Side-chain edits to a minibinder against inositol-1-monophosphatase

A site built largely from β-strands poses two chemical problems at once: its backbone groups need hydrogen-bond partners, and its nonpolar side chains need cover without nearby charges being buried alone. Here that site belonged to inositol-1-monophosphatase, and the binder was a 71-residue minibinder. All structures and binding outcomes came from a structure prediction model, and none was measured in an assay.

Target sequence: MNLENLTSEVISLSKEVGAFIRFEGQNFDRNRVEYKGLHDMVSYVDKTAEEKLVKGLSKILPEAGFVTEEKTSSKKGDKYHWIIDPLDGTTNFIHGIPTFSISIALQSDEELVLGVVYEINRDECFSAWKDGGAYLNGKPISVSKAPEIEKYIIGNCFPFYEFADMEPYLNVLRELMQKCHGIRRIGSAAIDLAYVASGRFDGYFEYNLNSYDVAAGIVLVKEAGGMYLILKVVMTVLPEGKLLLPMD

Starting binder sequence: MKMRRLTFTDPETGERIEVDVDSDGDDAPDHVRHAIEMIRAGVPGWDLSEEDVEAEDEPGALHFFLPPRAN

Structure prediction before any mutation:
């Protein structure tokens, strides 16, 4: 298996499907349709983009199975699975905010070995494969080397649907608001991680992340020299009850 | 996903921090070393234990993507 050649083919496919998504977004008149019509258009775009990706990826690596958002394919592979999000940032797309992406990863057995995030509106294709490094439009990228937290821009995602206990998320947010240069919630976790990999963001955090939702970003950050950490605080009896963060 | 679990324990209070770090195989890669250095700076004097784990998505966890820090 040549991961570099596969990555090149995935990039080309992502740009082709991205052009379809961009065209549909530009030609839809949000001012003239009811709310239901807007959601039907987004559902059509998302499903059609997924079908185009599945068709193209089936030619690129015929033995691979799929894990998809819209379930346009349920093929199971023995070793290889594509993990696809054809439109990451659908809320931005609905509202006409030009920040959304295609996210594609390849899993070999239980290991993520390839990742592509195509930011459609800026025509920025982020790619990486295991031991190949990370790239933006064919140019090598790496994580930030900024030494001081007060100069950091940090990406994040709000836990809209985790109502039981948001305090760990809020503690991190509160600390960063006091210490770093800025916090950004741009509406696409795939793009957020691509920005970490390219050094535009100095970090990213999310509460209750599903790793399949960011599979391509994991590969990008790793190949760009970044770290992926999962923090689990085992509580003991402390009067103050503070969460310790490895921010220094 | 294969990760290295770092457990830092305050010998005075018994308070613990568990951090899973993305690792590649059985070795302690540069990322694990950097993660240890970064966390230890915030909890000086805490005891460290390590184990290899197959981490799964769990509720109540914070996920971070960070560059490694040089000392």
């Amino acid at each position: 298996m040549n991961l570099e050649n596969l990555t090149s083919e995935v990039i080309s496919l992502s740009k082709e499907v991205g052009a379809f998504i961009r065209f549909e977004g530009q030609n839809f008149d949000r001012n003239r349709v009811e709310y239901k019509g807007l959601h039907d258009m987004v559902s059509y775009v998302d499903k059609t983009a997924e079908e185009k990706l599945v068709k193209g990826l089936s030619k690129i690596l015929p033995e691979a199975g799929f894990v998809t958002e819209e379930k346009t394919s349920s093929k199971k592979g023995d070793k290889y699975h594509w993990i696809i999000d054809p439109l990451d940032g659908t809320t931005n797309f609905i509202h006409g905010i030009p920040t959304f992406s295609i996210s594609i990863a390849l899993q070999s057995d239980e290991e993520l070995v390839l990742g592509v995030v195509y930011e459609i509106n800026r025509d920025e294709c982020f790619s990486a494969w295991k031991d190949g490094g990370a790239y933006l439009n064919g140019k090598p990228i790496s994580v930030s080397k900024a030494p001081e937290i007060e100069k950091y821009i940090i990406g994040n995602c709000f836990p809209f649907y985790e109502f039981a206990d948001m305090e760990p998320y809020l503690n991190v947010l509160r600390e960063l608001m006091q210490k770093c240069h800025g916090i950004r919630r741009i509406g696409s976790a795939a793009i957020d991680l691509a920005y970490v990999a390219s050094g535009r963001f100095d970090g990213y955090f999310e509460y209750n992340l599903n790793s399949y939702d960011v599979a391509a970003g994991i590969v990008l950050v790793k190949e760009a020299g970044g770290m992926y950490l999962i923090l689990k605080v085992v509580m003991t009896v402390l009067p103050e009850g503070k969460l310790l963060l490895p921010m220094d | 996903m294969k990760m290295r679990r770092l457990t830092f324990t305050d010998p005075e209070t018994g308070e613990r921090i568990e951090v899973d770090v993305d690792s590649d195989g059985d070795d302690a890669p540069d990322h694990v070393r950097h993660a240890i250095e970064m966390i230890r700076a915030g909890v000086p004097g805490w005891d460290l234990s390590e184990e290899d784990v197959e981490a799964e998505d769990e509720p109540g966890a914070l996920h971070f993507f960070l560059p490694p820090r040089a000392n």

Residues numbered up to 71 below are the binder's, and those above 100 are the target's. In the starting model, binder strand 2 paired with the target backbone from Y228 to V234. Strand 4, including L62 through L66, hydrogen-bonded to two target strands, one carrying Y204 and E206 and the other M227, L229 and L231. Each variant was made from the template, the best design so far, and compared with it. The starting binder was the first template.

R5Y/D57H was strongly disfavored by the calculation. R5, on strand 1, had sat near the like charge of target K232, while D57, in a loop, had touched N210 and hydrogen-bonded to S211. Histidine may have been a poor substitute for that carboxylate, but the variant had no reliable binding pose, and neither edit could be singled out.

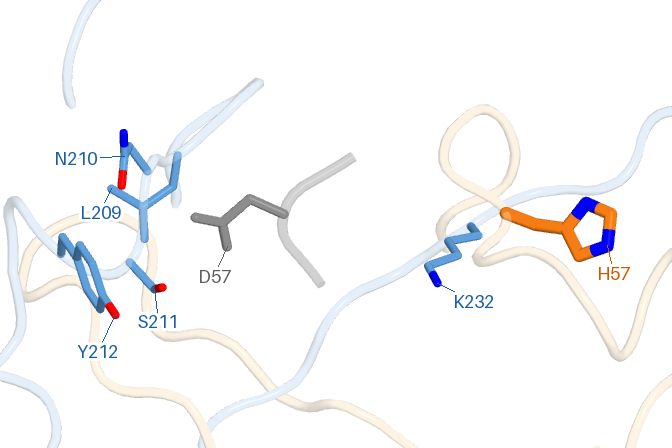
D57H overlaid on the template pose near N210 and S211, with the old side chain gray, the new one orange and target residues blue. In every panel, a dashed line is a polar contact in that particular model; a bond that most other predictions lack is treated as absent in the text.

R16Q/L62V left predicted binding about the same. On strand 2, Q16 lost the backbone hydrogen bond and packing that arginine had made with target V234. V62 still lay against P168 and V172, traded Y207 and L231 side-chain contacts for F205, and kept its backbone bond to L231. A smaller nonpolar residue apparently sufficed there. The template was unchanged.

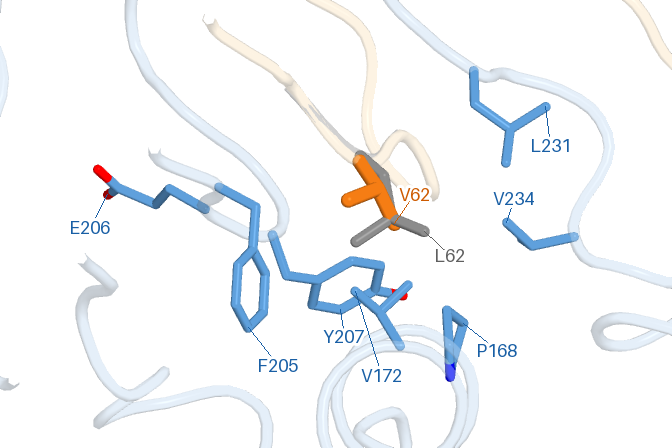
L62V among target P168, V172, F205, Y207 and L231.

E15D/V21R/L66H was a far poorer predicted binder. In the template, E15 had rested on target T236, V21 had packed against L229, and L66 had made a backbone bond to M227. Arginine placed against a leucine could have buried a charge, although with three edits and no dependable pose this remained a guess.

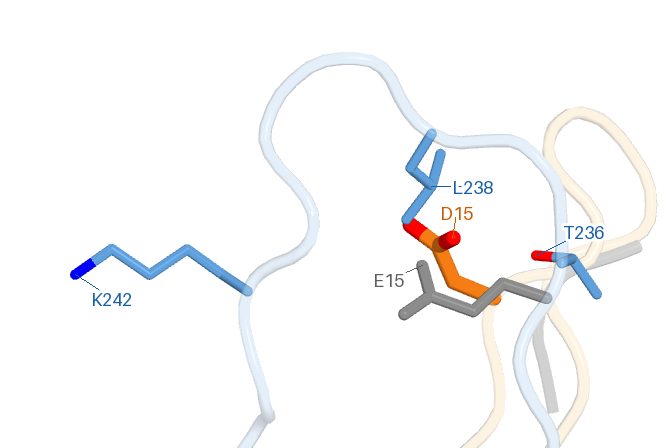
E15D overlaid on the template pose near target T236, L238 and K242.

R5L/L66M was computed to be roughly neutral. L5 removed the positive charge beside target K232 and only grazed that residue. The flexible M66 kept the backbone bond to M227 and added packing against M227, L229 and M247, while R16 lost its backbone bond to V234. The new contacts brought no net benefit, and the edits were not kept.

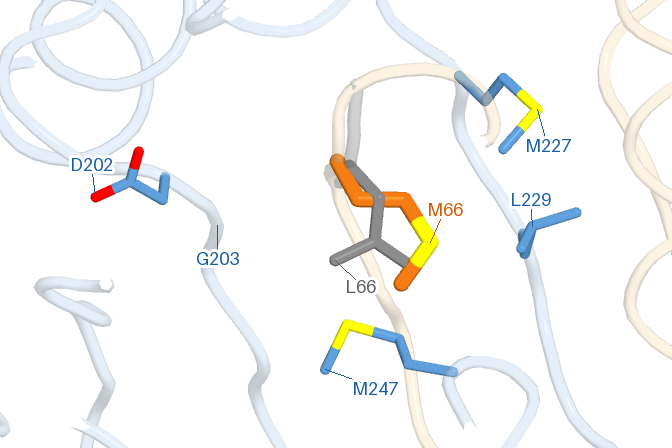
L66M beside target M227, L229 and M247.

M1L/R16L/F65D gave a large predicted loss, and the binder could not be placed with confidence. M1 had lain on target I218 and Y228, and R16 on V234. F65 had filled a pocket lined by L193, Y204, L209, I218, V221 and Y228. Aspartate was the likeliest culprit, since a carboxylate would give up its water there and find little in return.

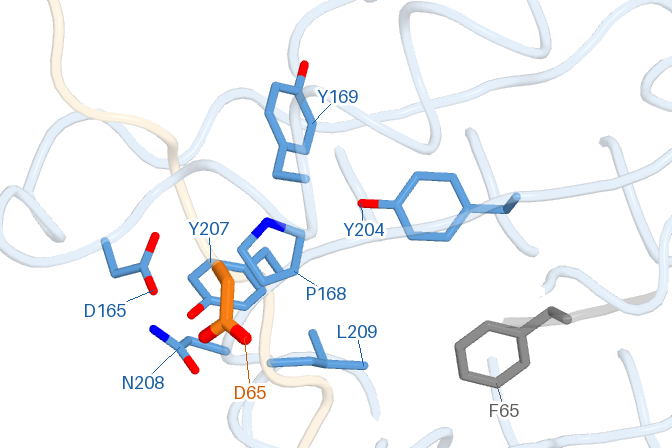
F65D overlaid on the template pose, with target Y169, Y204, Y207 and L209 drawn.

With R5Y/D24S, predicted binding was much weaker. Both edits removed a like-charge pairing, R5 with target K232 and the loop residue D24 with E111, yet no reliable pose remained. Those contacts did not explain the result. R5Y had now appeared in two large losses, which cast suspicion on the bulky ring without isolating it.

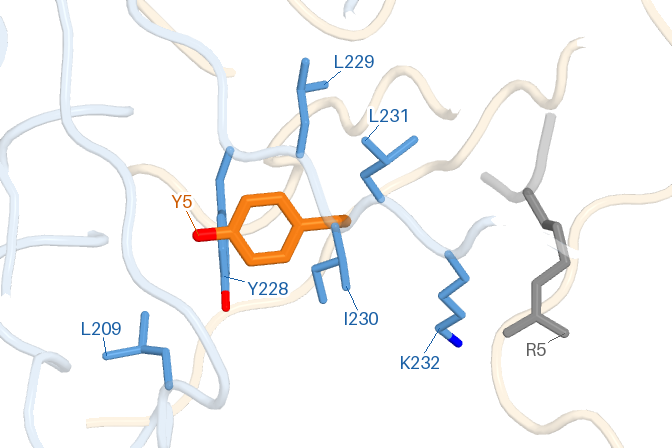
R5Y overlaid on the template pose near target Y228, I230 and K232.

R16E/L62I was neither favored nor disfavored. E16 lost the backbone bond to target V234 and barely reached it. I62 packed against P168, F205 and Y207 and retained the backbone bond to L231. Position 62 thus seemed to accept several aliphatic shapes, and position 16 even a reversed charge. The template stayed as it was.

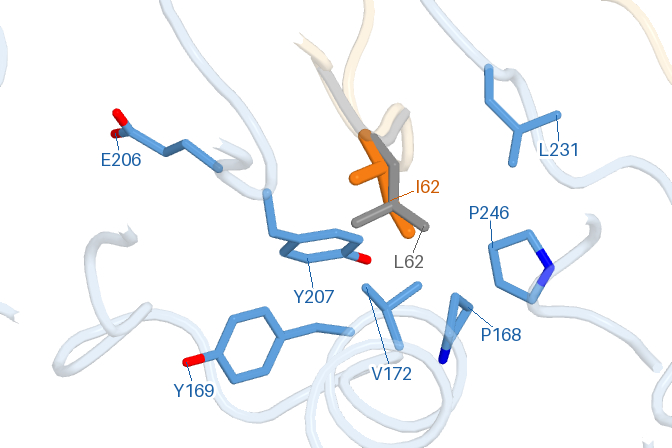
L62I among target P168, V172, Y207 and L231.

E54L/F64D was computed to be highly unfavorable, leaving no trustworthy pose. E54, in a loop, had been close to the like charge of target E110. F64 had packed against V172, F205 and L231 while its backbone bonded to L229. Putting a charge into this nonpolar cluster probably outweighed any relief at E110, though the edits were not separated.

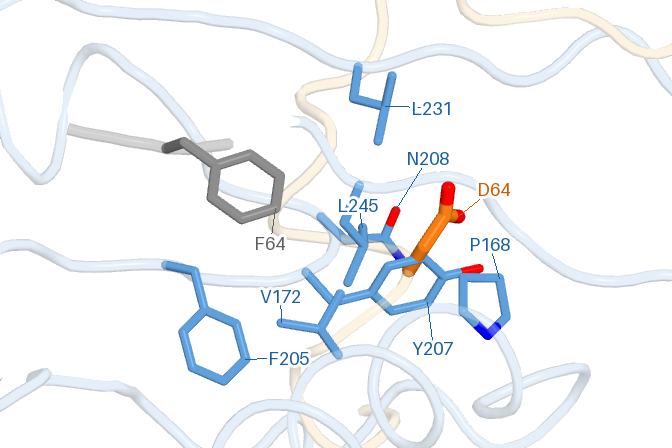
F64D overlaid on the template pose near target V172, F205 and L231.

M3F/L62V was favored by the calculation and became the template. On strand 1, F3 covered target Y228 and I230 as methionine had, but with a flat, more rigid side chain. V62 again packed against P168, V172 and F205, and D24 gained a salt bridge to K222. Since L62V had earlier been part of a neutral variant, the phenylalanine was a plausible source of the gain, although it was never tested alone.

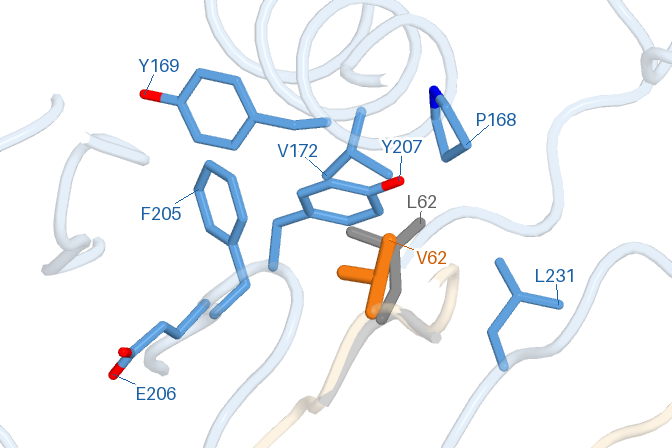
L62V beside target P168, V172, F205 and L231.

R16Q/V62F/R69L made no appreciable difference to predicted binding. Q16 and the loop residue L69 had no lasting target contacts, whereas the arginines had rested on M235 and brushed D248, respectively. F62 reached P168, Y169, V172 and Y207 and kept the backbone bond to L231. There appeared to be room for a ring, but no net reward, and the edits were dropped.

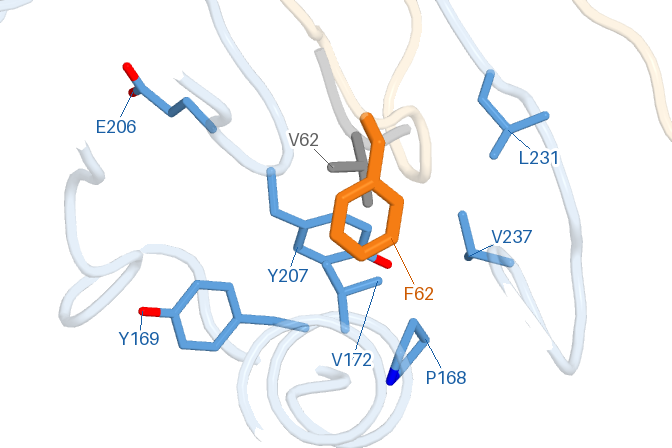
V62F among target P168, Y169, V172 and Y207.

I17W/D24W/G60I was a much poorer predicted binder. On strand 2, W17 lay on target L244, where isoleucine had touched L238. W24 packed against E111, L112 and K222 but gave up the K222 salt bridge. I60 lost glycine's backbone bond to N208, and D57 lost its bond to the S211 backbone. Added bulk seemed a poor exchange for these polar contacts, and a branched residue may have strained the loop at 60.

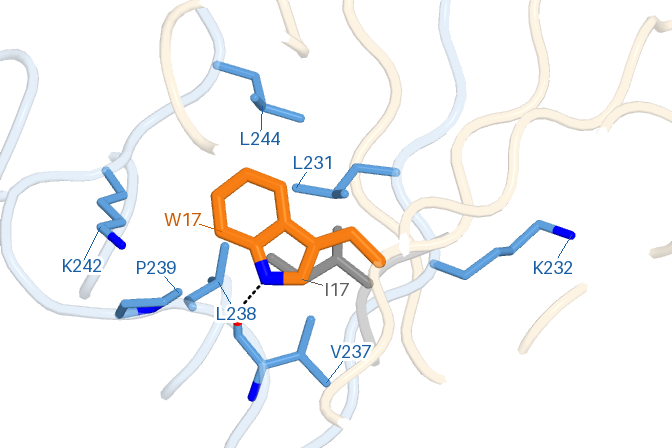
I17W near target L231, L238 and L244.

H63R/P67A produced a large predicted loss. R63 formed a salt bridge with target E206 and hydrogen bonds to L209, N210 and S211, but lost histidine's hydrogen bond to Y228 and its packing on L209. A67, just past strand 4, added a backbone bond to D202, while A61 lost its bonds to N208. The long arginine may have disturbed the preceding loop, or removing proline may have loosened the chain.

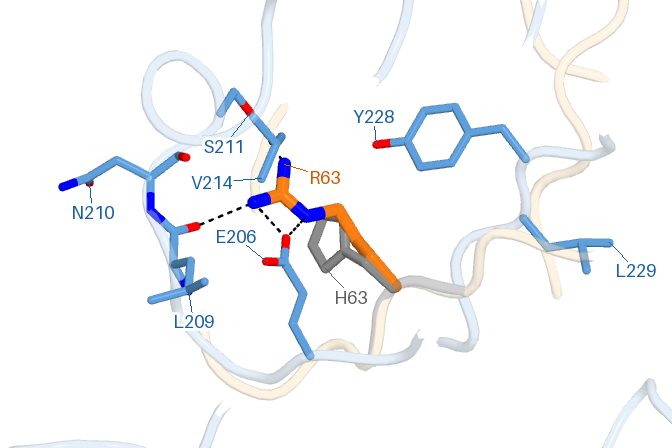
H63R beside target E206, L209, N210, S211 and Y228.

R5K/F65D was heavily disfavored, with no credible pose. Lysine preserved the positive charge that R5 had held near target K232, whereas aspartate again replaced the ring in the pocket around L193, I218 and V221. A second large loss with F65D, now beside a conservative edit, strengthened the inference that this pocket needed a nonpolar occupant.

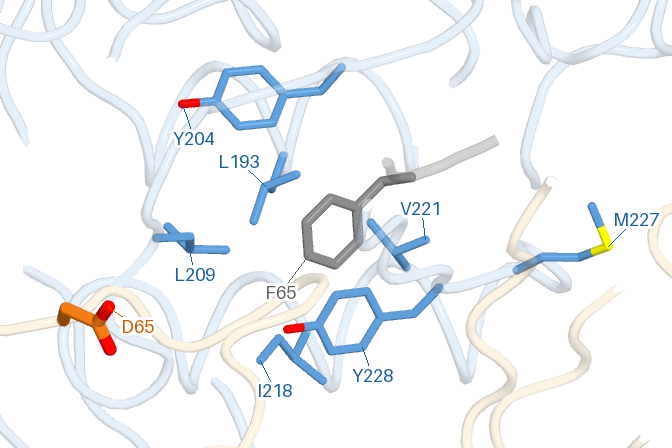
F65D overlaid on the template pose among target L193, Y204, L209, I218, V221 and Y228.

H34S/A61T/R69L gave a predicted gain, and all three edits entered the template. On helix 1, the small S34 packed against target M227, which histidine had only skimmed. T61 kept the loop's backbone bonds to N208 and added packing on I230 and K232. L69 merely brushed A146, in place of arginine's faint contact with D248. Closer fit at 34 and 61 was a reasonable explanation, but neither edit was isolated.

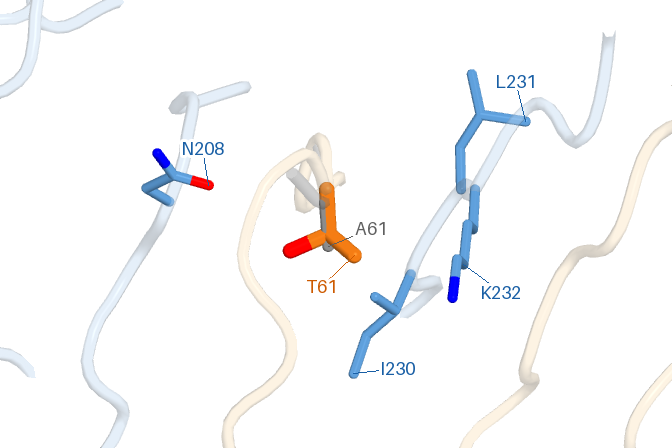
A61T beside target N208, I230 and K232.

For V19A/H31W/P67V, predicted binding was far weaker. On strand 2, A19 lost valine's packing against target L231. On helix 1, W31 spread from M227 onto G225 and G226, while S34 and P68 lost their contacts with M227. V67 kept V143 and exchanged A146 for D202. A gap at 19, crowding at 31 or the missing proline could each have contributed.

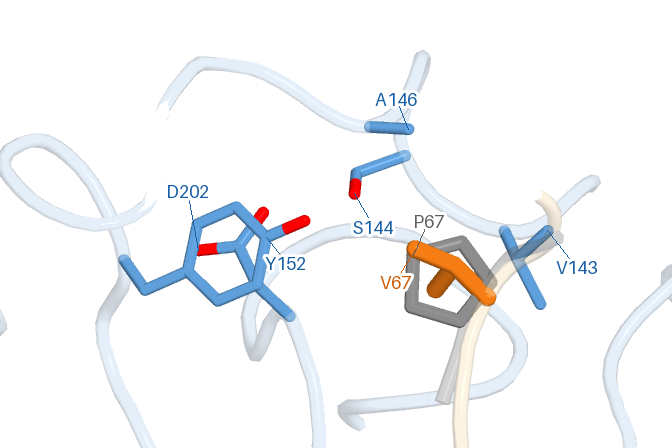
P67V near target V143, A146 and D202.

V62R/H63Y/L69F was computed to be very unfavorable, and no pose could be trusted. Arginine put a charge where V62 had met target P168, V172 and F205, a patch that had tolerated several nonpolar residues. Tyrosine replaced the compact H63 that had hydrogen-bonded to Y228. Either seemed a likelier cause than the edit at L69, which had hardly reached the target.

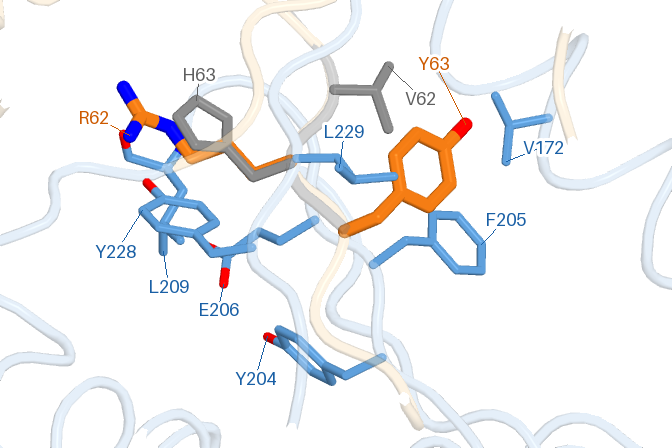
V62R and H63Y overlaid on the template pose near target V172, F205, E206, L209 and Y228.

A28G/I39M was a better predicted binder and became the template. Both positions lay on helix 1, and neither held a persistent target contact in the template or the variant. Elsewhere, I17 gained packing on target L231 and E18 lost packing on K232. The contacts offered no clear explanation, so the effect may have been indirect.

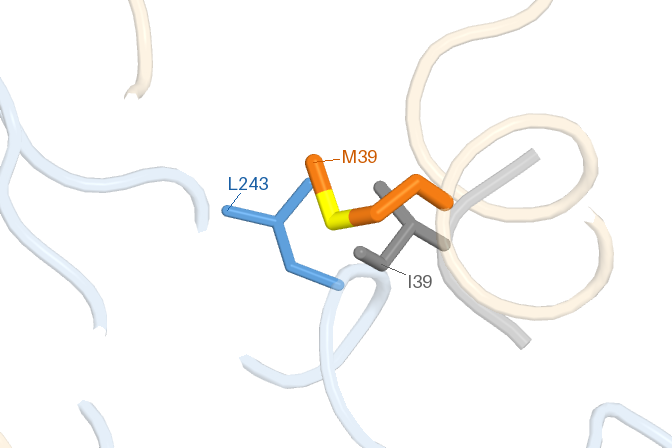
I39M, with target L243 drawn.

D20W/H63V led to a large predicted loss. On strand 2, W20 kept the backbone bond to target I230 and added packing on K232, but I17 and V19 lost contact with L231. V63 kept the backbone bond to E206 while losing the Y228 hydrogen bond and the I230 packing. Histidine's combination of shape and polarity may have mattered, though tryptophan could also have shifted strand 2.

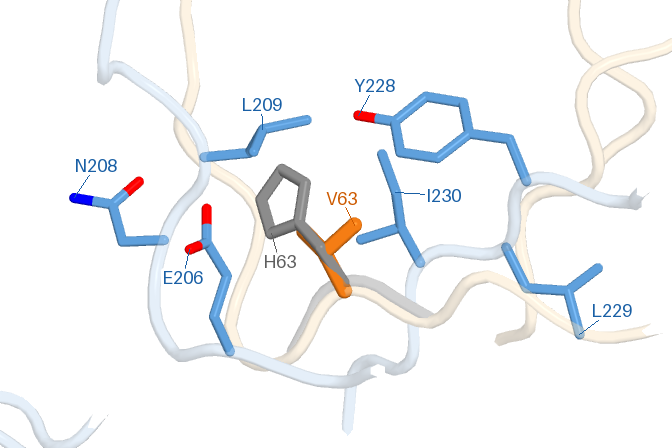
H63V beside target E206, L209, Y228 and I230.

The best design overall was the template carrying M3F/A28G/H34S/I39M/A61T/L62V/R69L. It was a far better predicted binder than the starting design, and its interface was modelled with confidence.

Final binder sequence: MKFRRLTFTDPETGERIEVDVDSDGDDGPDHVRSAIEMMRAGVPGWDLSEEDVEAEDEPGTVHFFLPPLAN

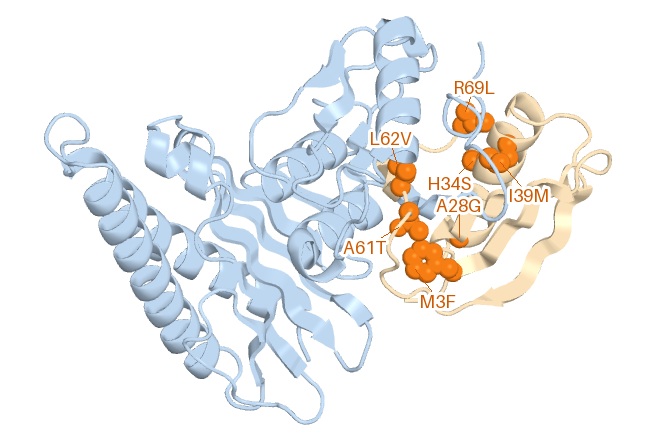
The final complex, with the target pale blue, the binder pale orange and the side chains that differ from the start as orange spheres.

The predictions favored a binder that paired strands 2 and 4 with the target backbone and anchored them with nonpolar side chains. Strand 4 appeared to carry the core: F65 in the pocket around target L193, I218 and V221, F64 against V172, F205 and L231, and a nonpolar residue of varying size at 62. Between them, the compact H63 hydrogen-bonded to Y228. Around this core, the favored design had F3 over Y228 and I230, aliphatic residues at 17, 19 and 21 against L229 and L231, and a small S34 against M227. Its polar rim used acidic residues, with D22 and D24 at K222, E58 at K232 and D57 at S211, together with G60 and T61 backbone bonds to N208. Positions 16 and 69 seemed comparatively tolerant.

The calculations argued against charges at 21, 62, 64 and 65, against replacing H63 or P67, against tyrosine at 5, and against tryptophan at 17, 20, 24 or 31. Each of these came with other edits, so the individual warnings remained inferences. Extra contacts or the removal of a like-charge pair did not by themselves ensure stronger predicted binding, and the favored variants all preserved both the strand pairing and the nonpolar core.